The surface covered by the nanobody (VHH) on its target, a Roadblock/LC7 domain-containing protein from Plasticicumulans, comprised a strand with exposed hydrophobic side chains, nearby loops and a helix bearing positive charges. All structures and effects on binding were computed, not measured.

Target sequence: MSIVAELLAKPGVLAAGEYAFRGDRFSYKGQMSEEHARMASIMCRATTMGVCMQGRMAEITRSGTGLHKPRGWLLHGADYSICVVANVFCFMRNDKGTVNAVVKHMRQALADVNMDLV

Starting nanobody: QVQLQESGGGLVQAGGSLRLSCAASGNSYFIFEMGWYRQAPGKEREFVASIDYFGGTNYADSVKGRFTISRDNAKNTVYLQMNSLKPEDTAVYYCAVEALKGFVITDDDRYWGQGTQVTVSS

In silico complex, binder last:
């Protein structure tokens, strides 16, 4: 089962997708139009690139920040959250336990993805 | 760095109660999960309870119905109310948190406290 399908099976997950590190393709499942999934993939990839660049600059400026090897990011709002690890995004409700389960699953499933390719 | 300050351990008679506290501090961190683990002498560290930022809780089967976890998000503090304590609950209790650096996920987002001794006499 793909990581996207595994995420979709979790209670509270609305959509998930996987995009190429080069940005030339994507796939998705869930409550999201193809147009929105394409835009999400582009925006998540750009945000991840920005996080990686900012983390490297922060570590150069002040060592010991722990930001030198980012894996992804979590943006949490009042009712919904989006988690990105490596080249995978997951859009979900803030139900009890959902964000925690998603973050843990994505970290474990994507632990071996080389972030240096980003 | 996330710093964890545990309190509330001690000696109590079987059937008694204790309340553990753990306050997390650190610059620009988001503490999305807080919890407790315990380790008895000669045994592996085992999960006790956890609570996420949105109120989702999990408990080990051995403590369900007796222990209650709660958190104060404004103070980044987690509490473990331990009721109906048994001698087998005797262990060092460790606070653990999963903390993001701002909104960034890294490989080293888990942080541990120093531990607090809980001893339940029969």
């Amino acid at each position: 089962m793909s990581i996207v399908a595994e995420l979709l099976a979790k209670p509270g997950v609305l959509a998930a997708g996987e995009y190429a590190f080069r940005g030339d393709r994507f796939s998705y499942k869930g409550q999201m139009s193809e147009e929105h999934a394409r835009m999400a993939s582009i925006m998540c990839r750009a945000t991840t690139m920005g996080v990686c660049m900012q983390g490297r600059m922060a570590e150069i400026t002040r060592s010991g920040t722990g930001l030198h090897k980012p894996r992804g990011w979590l943006l949490h709002g009042a009712d919904y959250s989006i988690c990105v690890v490596a080249n995978v995004f997951c859009f979900m409700r803030n139900d009890k336990g959902t964000v925690n389960a998603v973050v843990k699953h994505m970290r474990q499933a994507l632990a071996d993805v080389n972030m240096d390719l980003v | 760095q996330v710093q964890l300050q545990e309190s509330g351990g001690g000696l109590v008679q079987a059937g008694g109660s204790l309340r553990l506290s753990c306050a997390a501090s650190g610059n620009s961190y988001f503490i999305f999960e807080m919890g407790w683990y315990r380790q008895a002498p000669g045994k592996e560290r085992e999960f006790v309870a956890s609570i996420d930022y949105f109120g989702g809780t999990n408990y080990a089967d051995s403590v369900k119905g007796r222990f209650t976890i709660s958190r104060d998000n404004a103070k980044n503090t987690v509490y473990l109310q331990m009721n109906s304590l048994k001698p087998e609950d005797t262990a060092v209790y460790y606070c653990a948190v999963e903390a993001l650096k701002g909104f960034v996920i890294t490989d080293d987002d888990r942080y541990w406290g120093q531990g607090t001794q809980v001893t339940v006499s029969s």

Residues were numbered sequentially along each chain rather than by an antibody scheme, and target residues are labelled as such. Initially, CDR3 formed backbone hydrogen bonds with target R71, G72 and L74, while CDR1 and CDR2 lay against the region from target N94 to K104. Each variant was built on, and compared with, the best design so far, termed the current lead.

The first variant combined two CDR3 mutations, K101Y and F103G. K101 had rested on target L67, and F103 on target V51 and W73. When both were introduced, predicted binding improved, and the variant became the current lead. Y101 still met target L67, while G103 gave up the side-chain packing but kept the backbone hydrogen bond to target L74. An aromatic ring may suit leucine better than lysine does, and glycine may ease the backbone pairing, but the two effects were not separated.

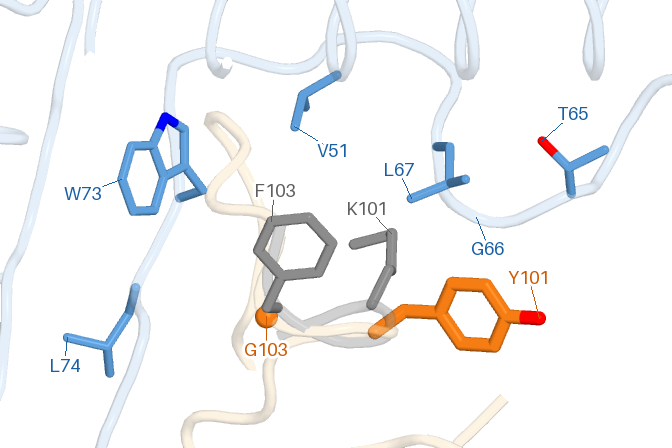
K101Y and F103G near target V51, L67, W73 and L74, with old side chains gray, new ones orange and target residues blue. The close-ups each come from a single predicted structure, whose polar contacts are dashed; the description keeps to bonds found in a majority of the models.

G56F altered a CDR2 glycine that grazed target K96 and G97, and Y101V replaced the ring on target L67. Carrying both, the binder was predicted to be severely impaired. It could not be placed reliably on the target, so crowding at 56 and lost reach at 101 remained only possibilities.

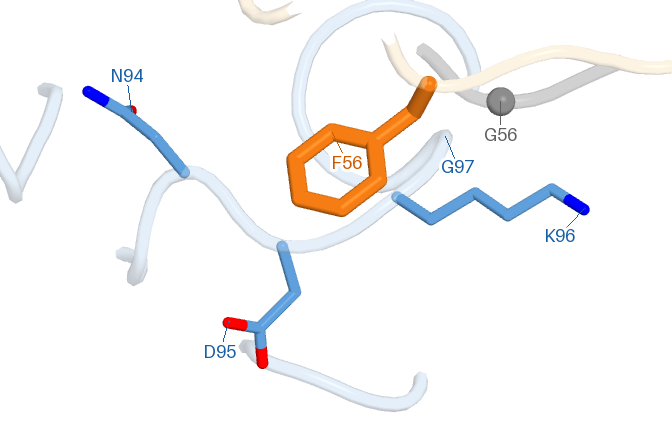
G56F beside target N94, D95, K96 and G97.

G56H and Y101T changed the same two sites, facing target K96 and G97 and target L67, respectively. In computed binding, this variant was far weaker. Its pose was also uncertain. It again paired a ring at 56 with a short, branched residue at 101, leaving either suspect.

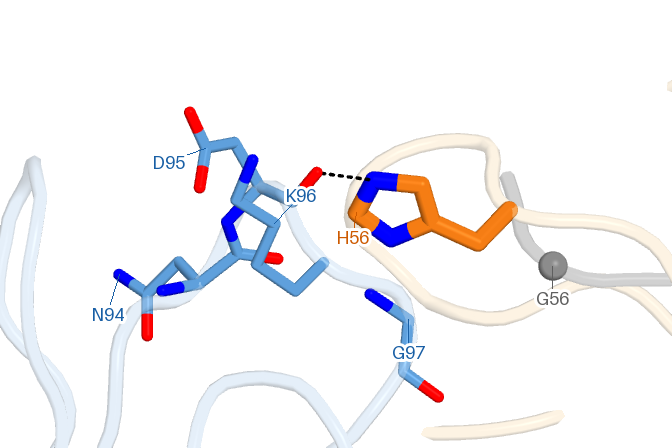
G56H beside target N94, D95, K96 and G97.

Y101D, at the target L67 contact, was paired with I105Y. I105 had lain against target G72 and W73, its backbone bonded to target R71 and G72. With these mutations, predicted binding declined sharply. No dependable pose emerged. A charge beside leucine or a large ring within the backbone pairing could each have been disruptive.

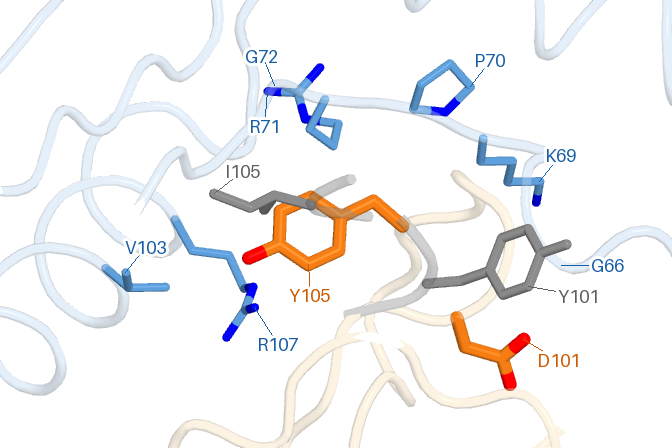
Y101D and I105Y, overlaid on the earlier pose, near target G66, R71, G72 and R107.

D52E lengthened a CDR2 residue that hydrogen-bonded to the target G97 backbone and touched target N100, while Y101W enlarged the ring on target L67. Carrying these, the binder was essentially unchanged in modelled binding, and the current lead was kept. E52 preserved the hydrogen bond, but W101 made no persistent contact, suggesting that touching target L67 from this position was dispensable.

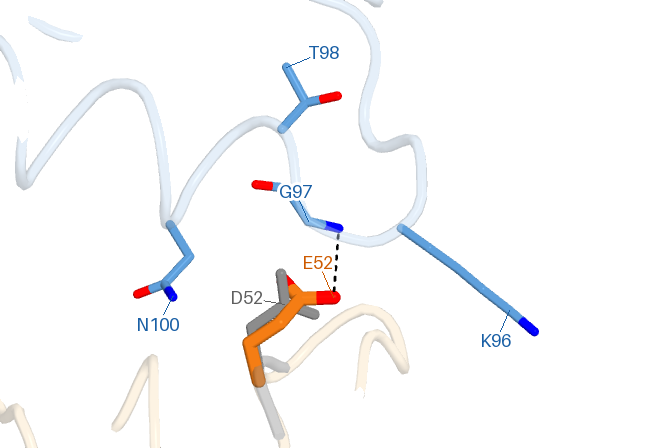
D52E near target K96, G97, T98 and N100.

F32L changed a CDR1 residue lying on target N100 and V103, and F54Y added a hydroxyl to a CDR2 ring on target N94 and V99. Predicted binding was stronger, and both mutations were carried forward. L32 additionally reached target V99, and Y54 kept the earlier contacts. In CDR3, Y101, I105 and T106 gained contacts with target G66, V85 and H68, respectively. Leucine may have fitted the helix valines better, and tyrosine the polar loop.

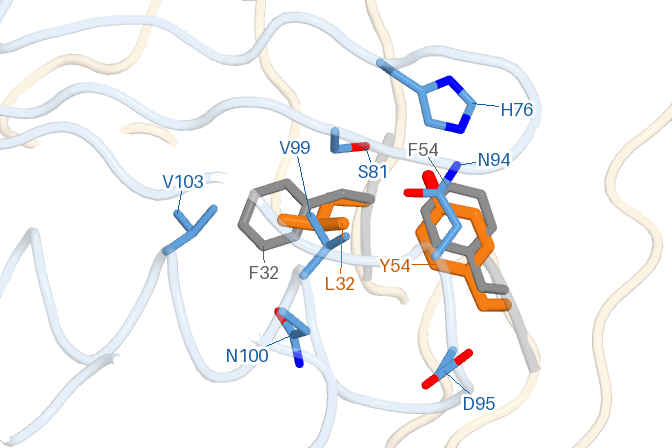
F32L and F54Y near target N94, V99, N100 and V103.

G103D and V104N affected the residue backbone-bonded to target L74 and its neighbor, which nestled among target V51, L67 and P70. When they were introduced, computed binding fell steeply. The model found no convincing arrangement, plausibly because polar groups were costly to bury on this hydrophobic patch.

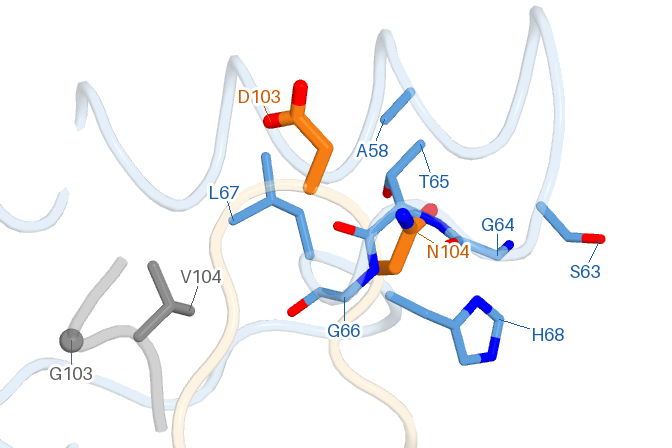
G103D and V104N, overlaid on the earlier pose, near target T65, G66, L67 and H68.

G56S, at the edge of target K96 and G97, was combined with R110Y, which removed a CDR3 positive charge close to target K104. The resulting binder was impaired in predicted binding. S56 met target K96 and Y110 only brushed target R107, while L32 lost target N100 and Y54 lost target V99, though it gained a hydrogen bond to target N94. Any relief of charge repulsion may have been outweighed by displacement of the neighboring loops.

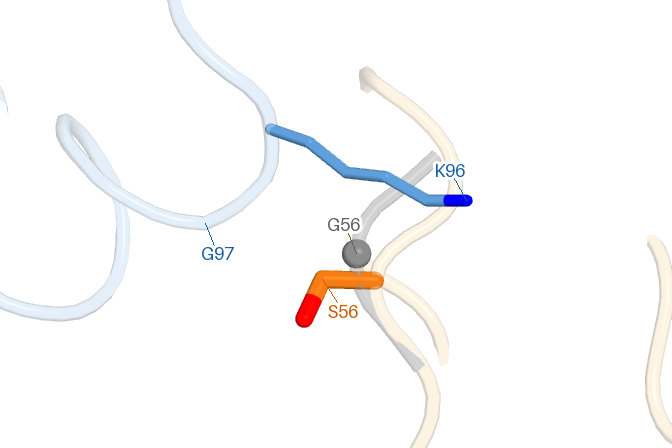
G56S beside target K96 and G97.

G56A and G103L added side chains to the glycines near target K96 and bonded to target L74. Modelled binding was much poorer. A56 touched target K96, and L103 packed against target L74 while retaining the backbone bond. The added contacts did not explain the loss, and one or both sites may have depended on the backbone freedom of glycine.

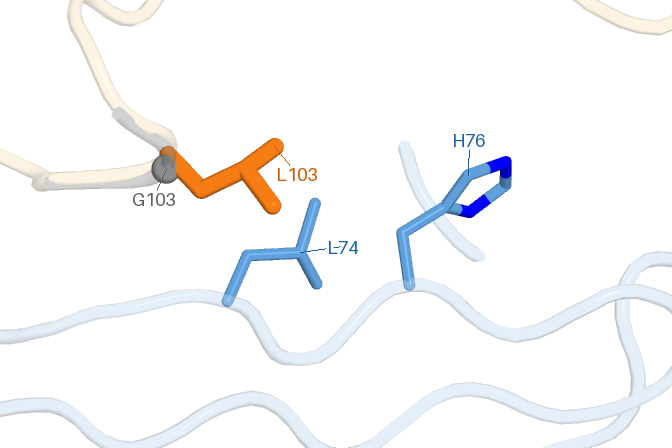
G103L near target L74 and H76.

E33Y replaced a CDR1 glutamate that hydrogen-bonded to target N100 and formed a salt bridge with target K104. It was accompanied by Y54F, at the ring on target N94 and V99. With this pair, predicted binding dropped markedly. F54 kept its contacts, but Y33 scarcely reached target N100, and L32 lost it. Removal of the polar anchor was a likely cause, although the missing hydroxyl may have contributed.

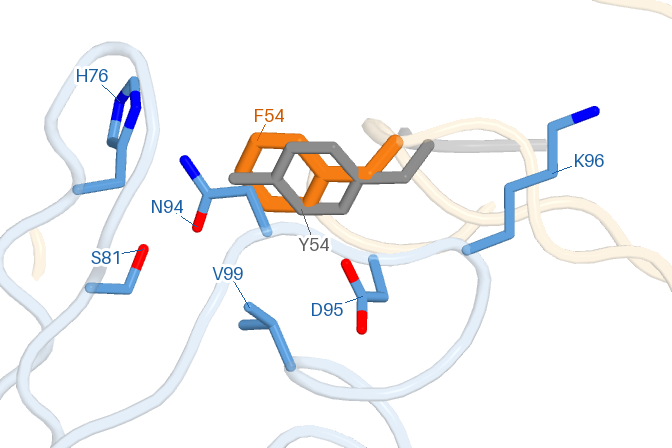
Y54F near target N94, D95, K96 and V99.

Y54F, on target N94 and V99, was also tested with G56S, beside target K96 and G97. Carrying both, the binder was expected to bind far more weakly. F54 held its contacts and S56 met target K96, but D52 lost its bond to target G97, and L32 and E33 no longer packed on target N100. These small changes seemed to unsettle the fit at the start of the helix.

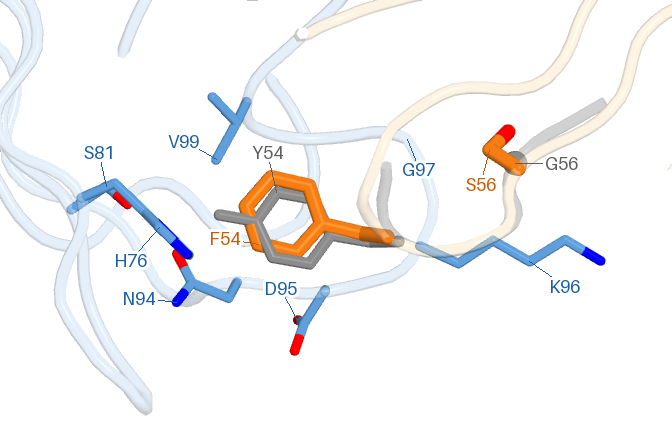
Y54F and G56S near target N94, K96, G97 and V99.

G56R, next to target K96 and G97, was paired with D107E, which lengthened a CDR3 acid lying against target K69 and R71. Computed binding was greatly reduced. E107 kept those partners and R56 pressed on target K96 and G97, while Y54 shifted from target V99 toward target K96. Arginine beside a lysine seemed a likelier liability than the conservative acid exchange.

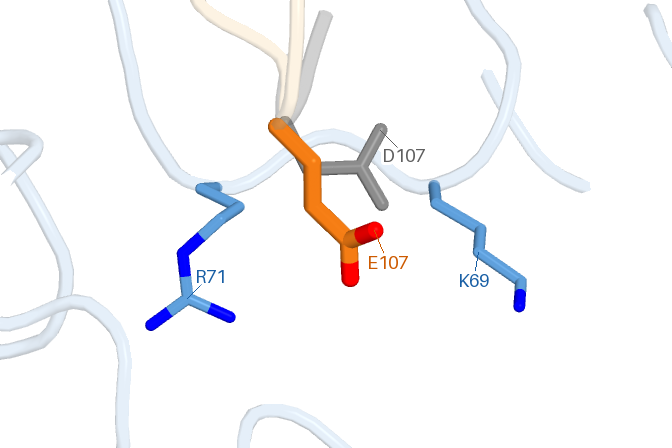
D107E near target K69 and R71.

Y54E and D107Y replaced the ring on target N94 and V99 and the acid on target K69 and R71. When both were introduced, predicted binding held steady, leaving the current lead in place. E54 hydrogen-bonded to target H76 and lay along target N94, D95 and K96, while Y107 kept both partners and hydrogen-bonded to target R71. The new polar bonds may have offset lost packing, including that of V104 on target L67.

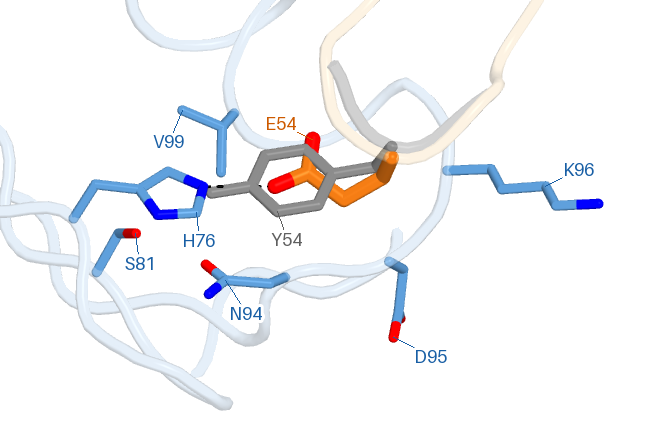
Y54E near target H76, N94, D95 and K96.

G56I, near target K96 and G97, was combined with L100V, which shortened a CDR3 residue resting on target L74. With these, the binder was heavily impaired in the prediction. Its placement was unresolved, and either bulk at 56 or a loosened leucine contact could have been responsible.

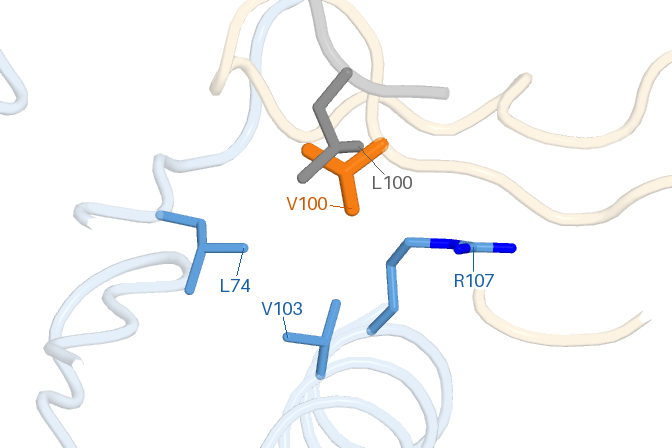
L100V near target L74, V103 and R107.

G56S and G103Y replaced the glycine bordering target K96 and the one backbone-bonded to target L74. Predicted binding was far weaker. S56 touched target K96, and Y103 retained the bond while packing on target L74 and H76. As with leucine at 103, extra contact brought no net benefit, hinting at backbone strain, although position 56 had changed both times.

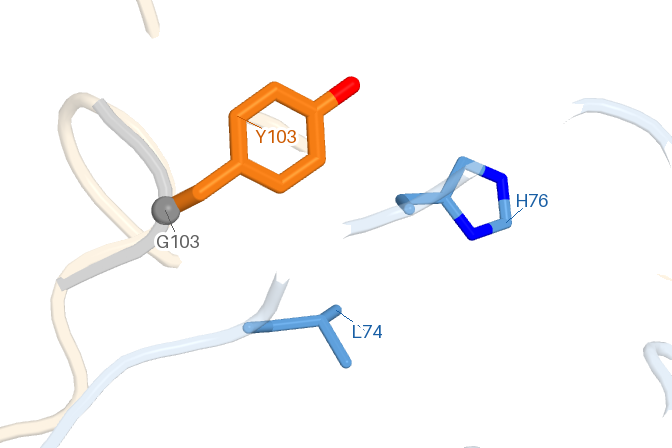
G103Y near target L74 and H76.

Y54V shrank the residue on target N94 and V99. Its partner, T106Q, altered a CDR3 residue that lay along target L67, H68 and K69, with its backbone bonded to target R107. When these were introduced, modelled binding declined substantially. Q106 added hydrogen bonds to the backbone of target G66, H68 and K69, but V54 touched only target K96. Valine, being short and nonpolar, may have given up more than glutamine recovered.

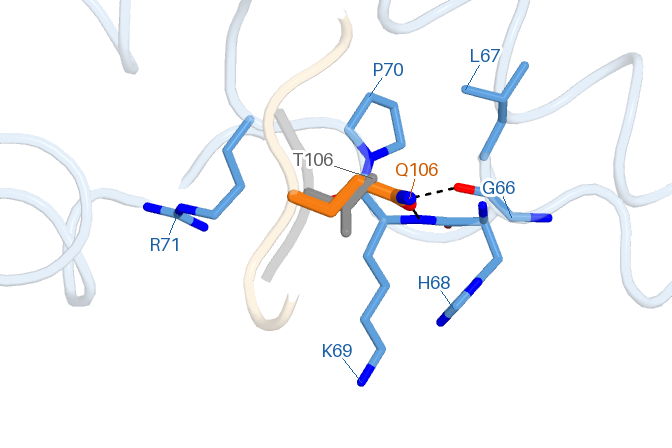
T106Q near target G66, L67, H68 and K69.

Y54W and L100Y enlarged the residues on target N94 and V99 and on target L74, respectively. Carrying both, the binder was predicted to bind about as well, and the current lead was retained. W54 kept its contacts and added target H76, whereas Y100 only skimmed target L74, V103 and R107. A gain and a loss may have cancelled.

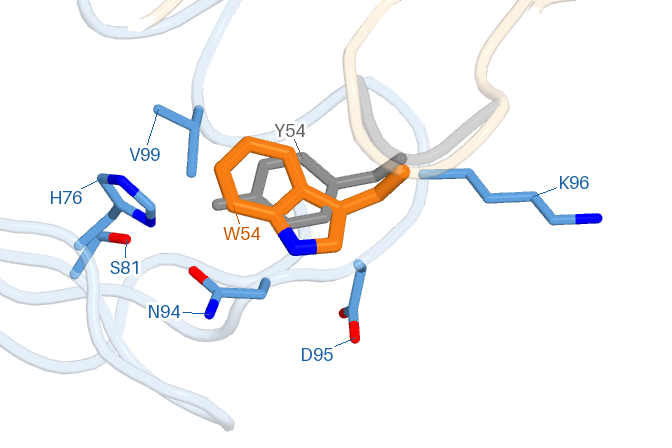
Y54W near target H76, N94 and V99.

S28G changed a CDR1 residue with no lasting target contact, and T106Y changed the threonine along target L67, H68 and K69. Predicted binding was improved, and this variant became the current lead. G28 stayed off the interface. Y106 hydrogen-bonded to the target L67 backbone, packed on target L67, K69 and P70, and kept its backbone bond to target R107, although V104 lost target L67. The tyrosine was the likelier contributor, but an indirect effect of G28 was not excluded.

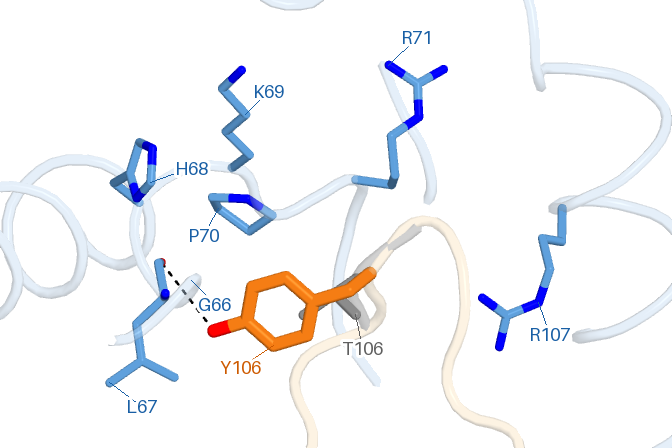
T106Y near target L67, K69, P70 and R107.

This design, carrying S28G, F32L, F54Y, K101Y, F103G and T106Y, was the best overall. Its interface was modelled with confidence, and its predicted binding far exceeded that of the starting nanobody.

Final nanobody: QVQLQESGGGLVQAGGSLRLSCAASGNGYFILEMGWYRQAPGKEREFVASIDYYGGTNYADSVKGRFTISRDNAKNTVYLQMNSLKPEDTAVYYCAVEALYGGVIYDDDRYWGQGTQVTVSS

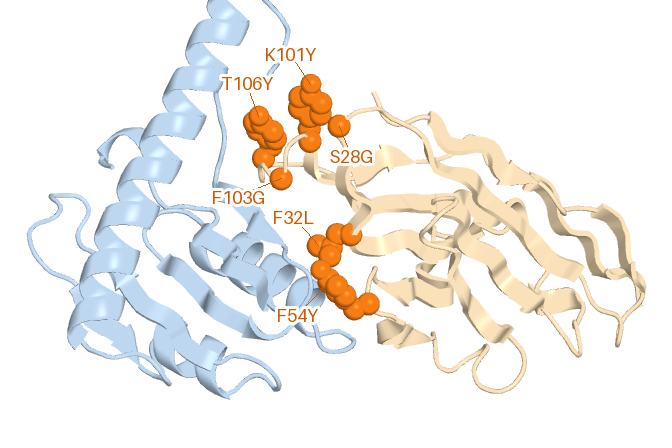
The final complex, with the target pale blue, the binder pale orange and side chains differing from the start as orange spheres.

The predictions favored a CDR3 whose backbone paired with target R71, G72 and L74 through G103 and I105. Hydrophobic side chains at 100, 104 and 105 covered target L74, V51, P70 and W73, and tyrosines at 101 and 106 lay on the loop around target L67. On the helix side, the preferred design placed leucine at 32 against target V99 and V103, an acid at 52 bonded to target G97, and acids at 33, 98 and 109 opposite target K104 and R107. Position 54 appeared to need a long side chain able to hydrogen-bond, such as tyrosine, tryptophan or glutamate, and 107 accepted aspartate or tyrosine against target R71.

The predictions argued against any tested replacement of G56 or G103, short residues at 101, valine or phenylalanine at 54, polar substitution at 104 and loss of E33. Because mutations were always made in pairs, these preferences remained inferences, best supported at 56, where every variant was predicted to bind more weakly whatever its second mutation.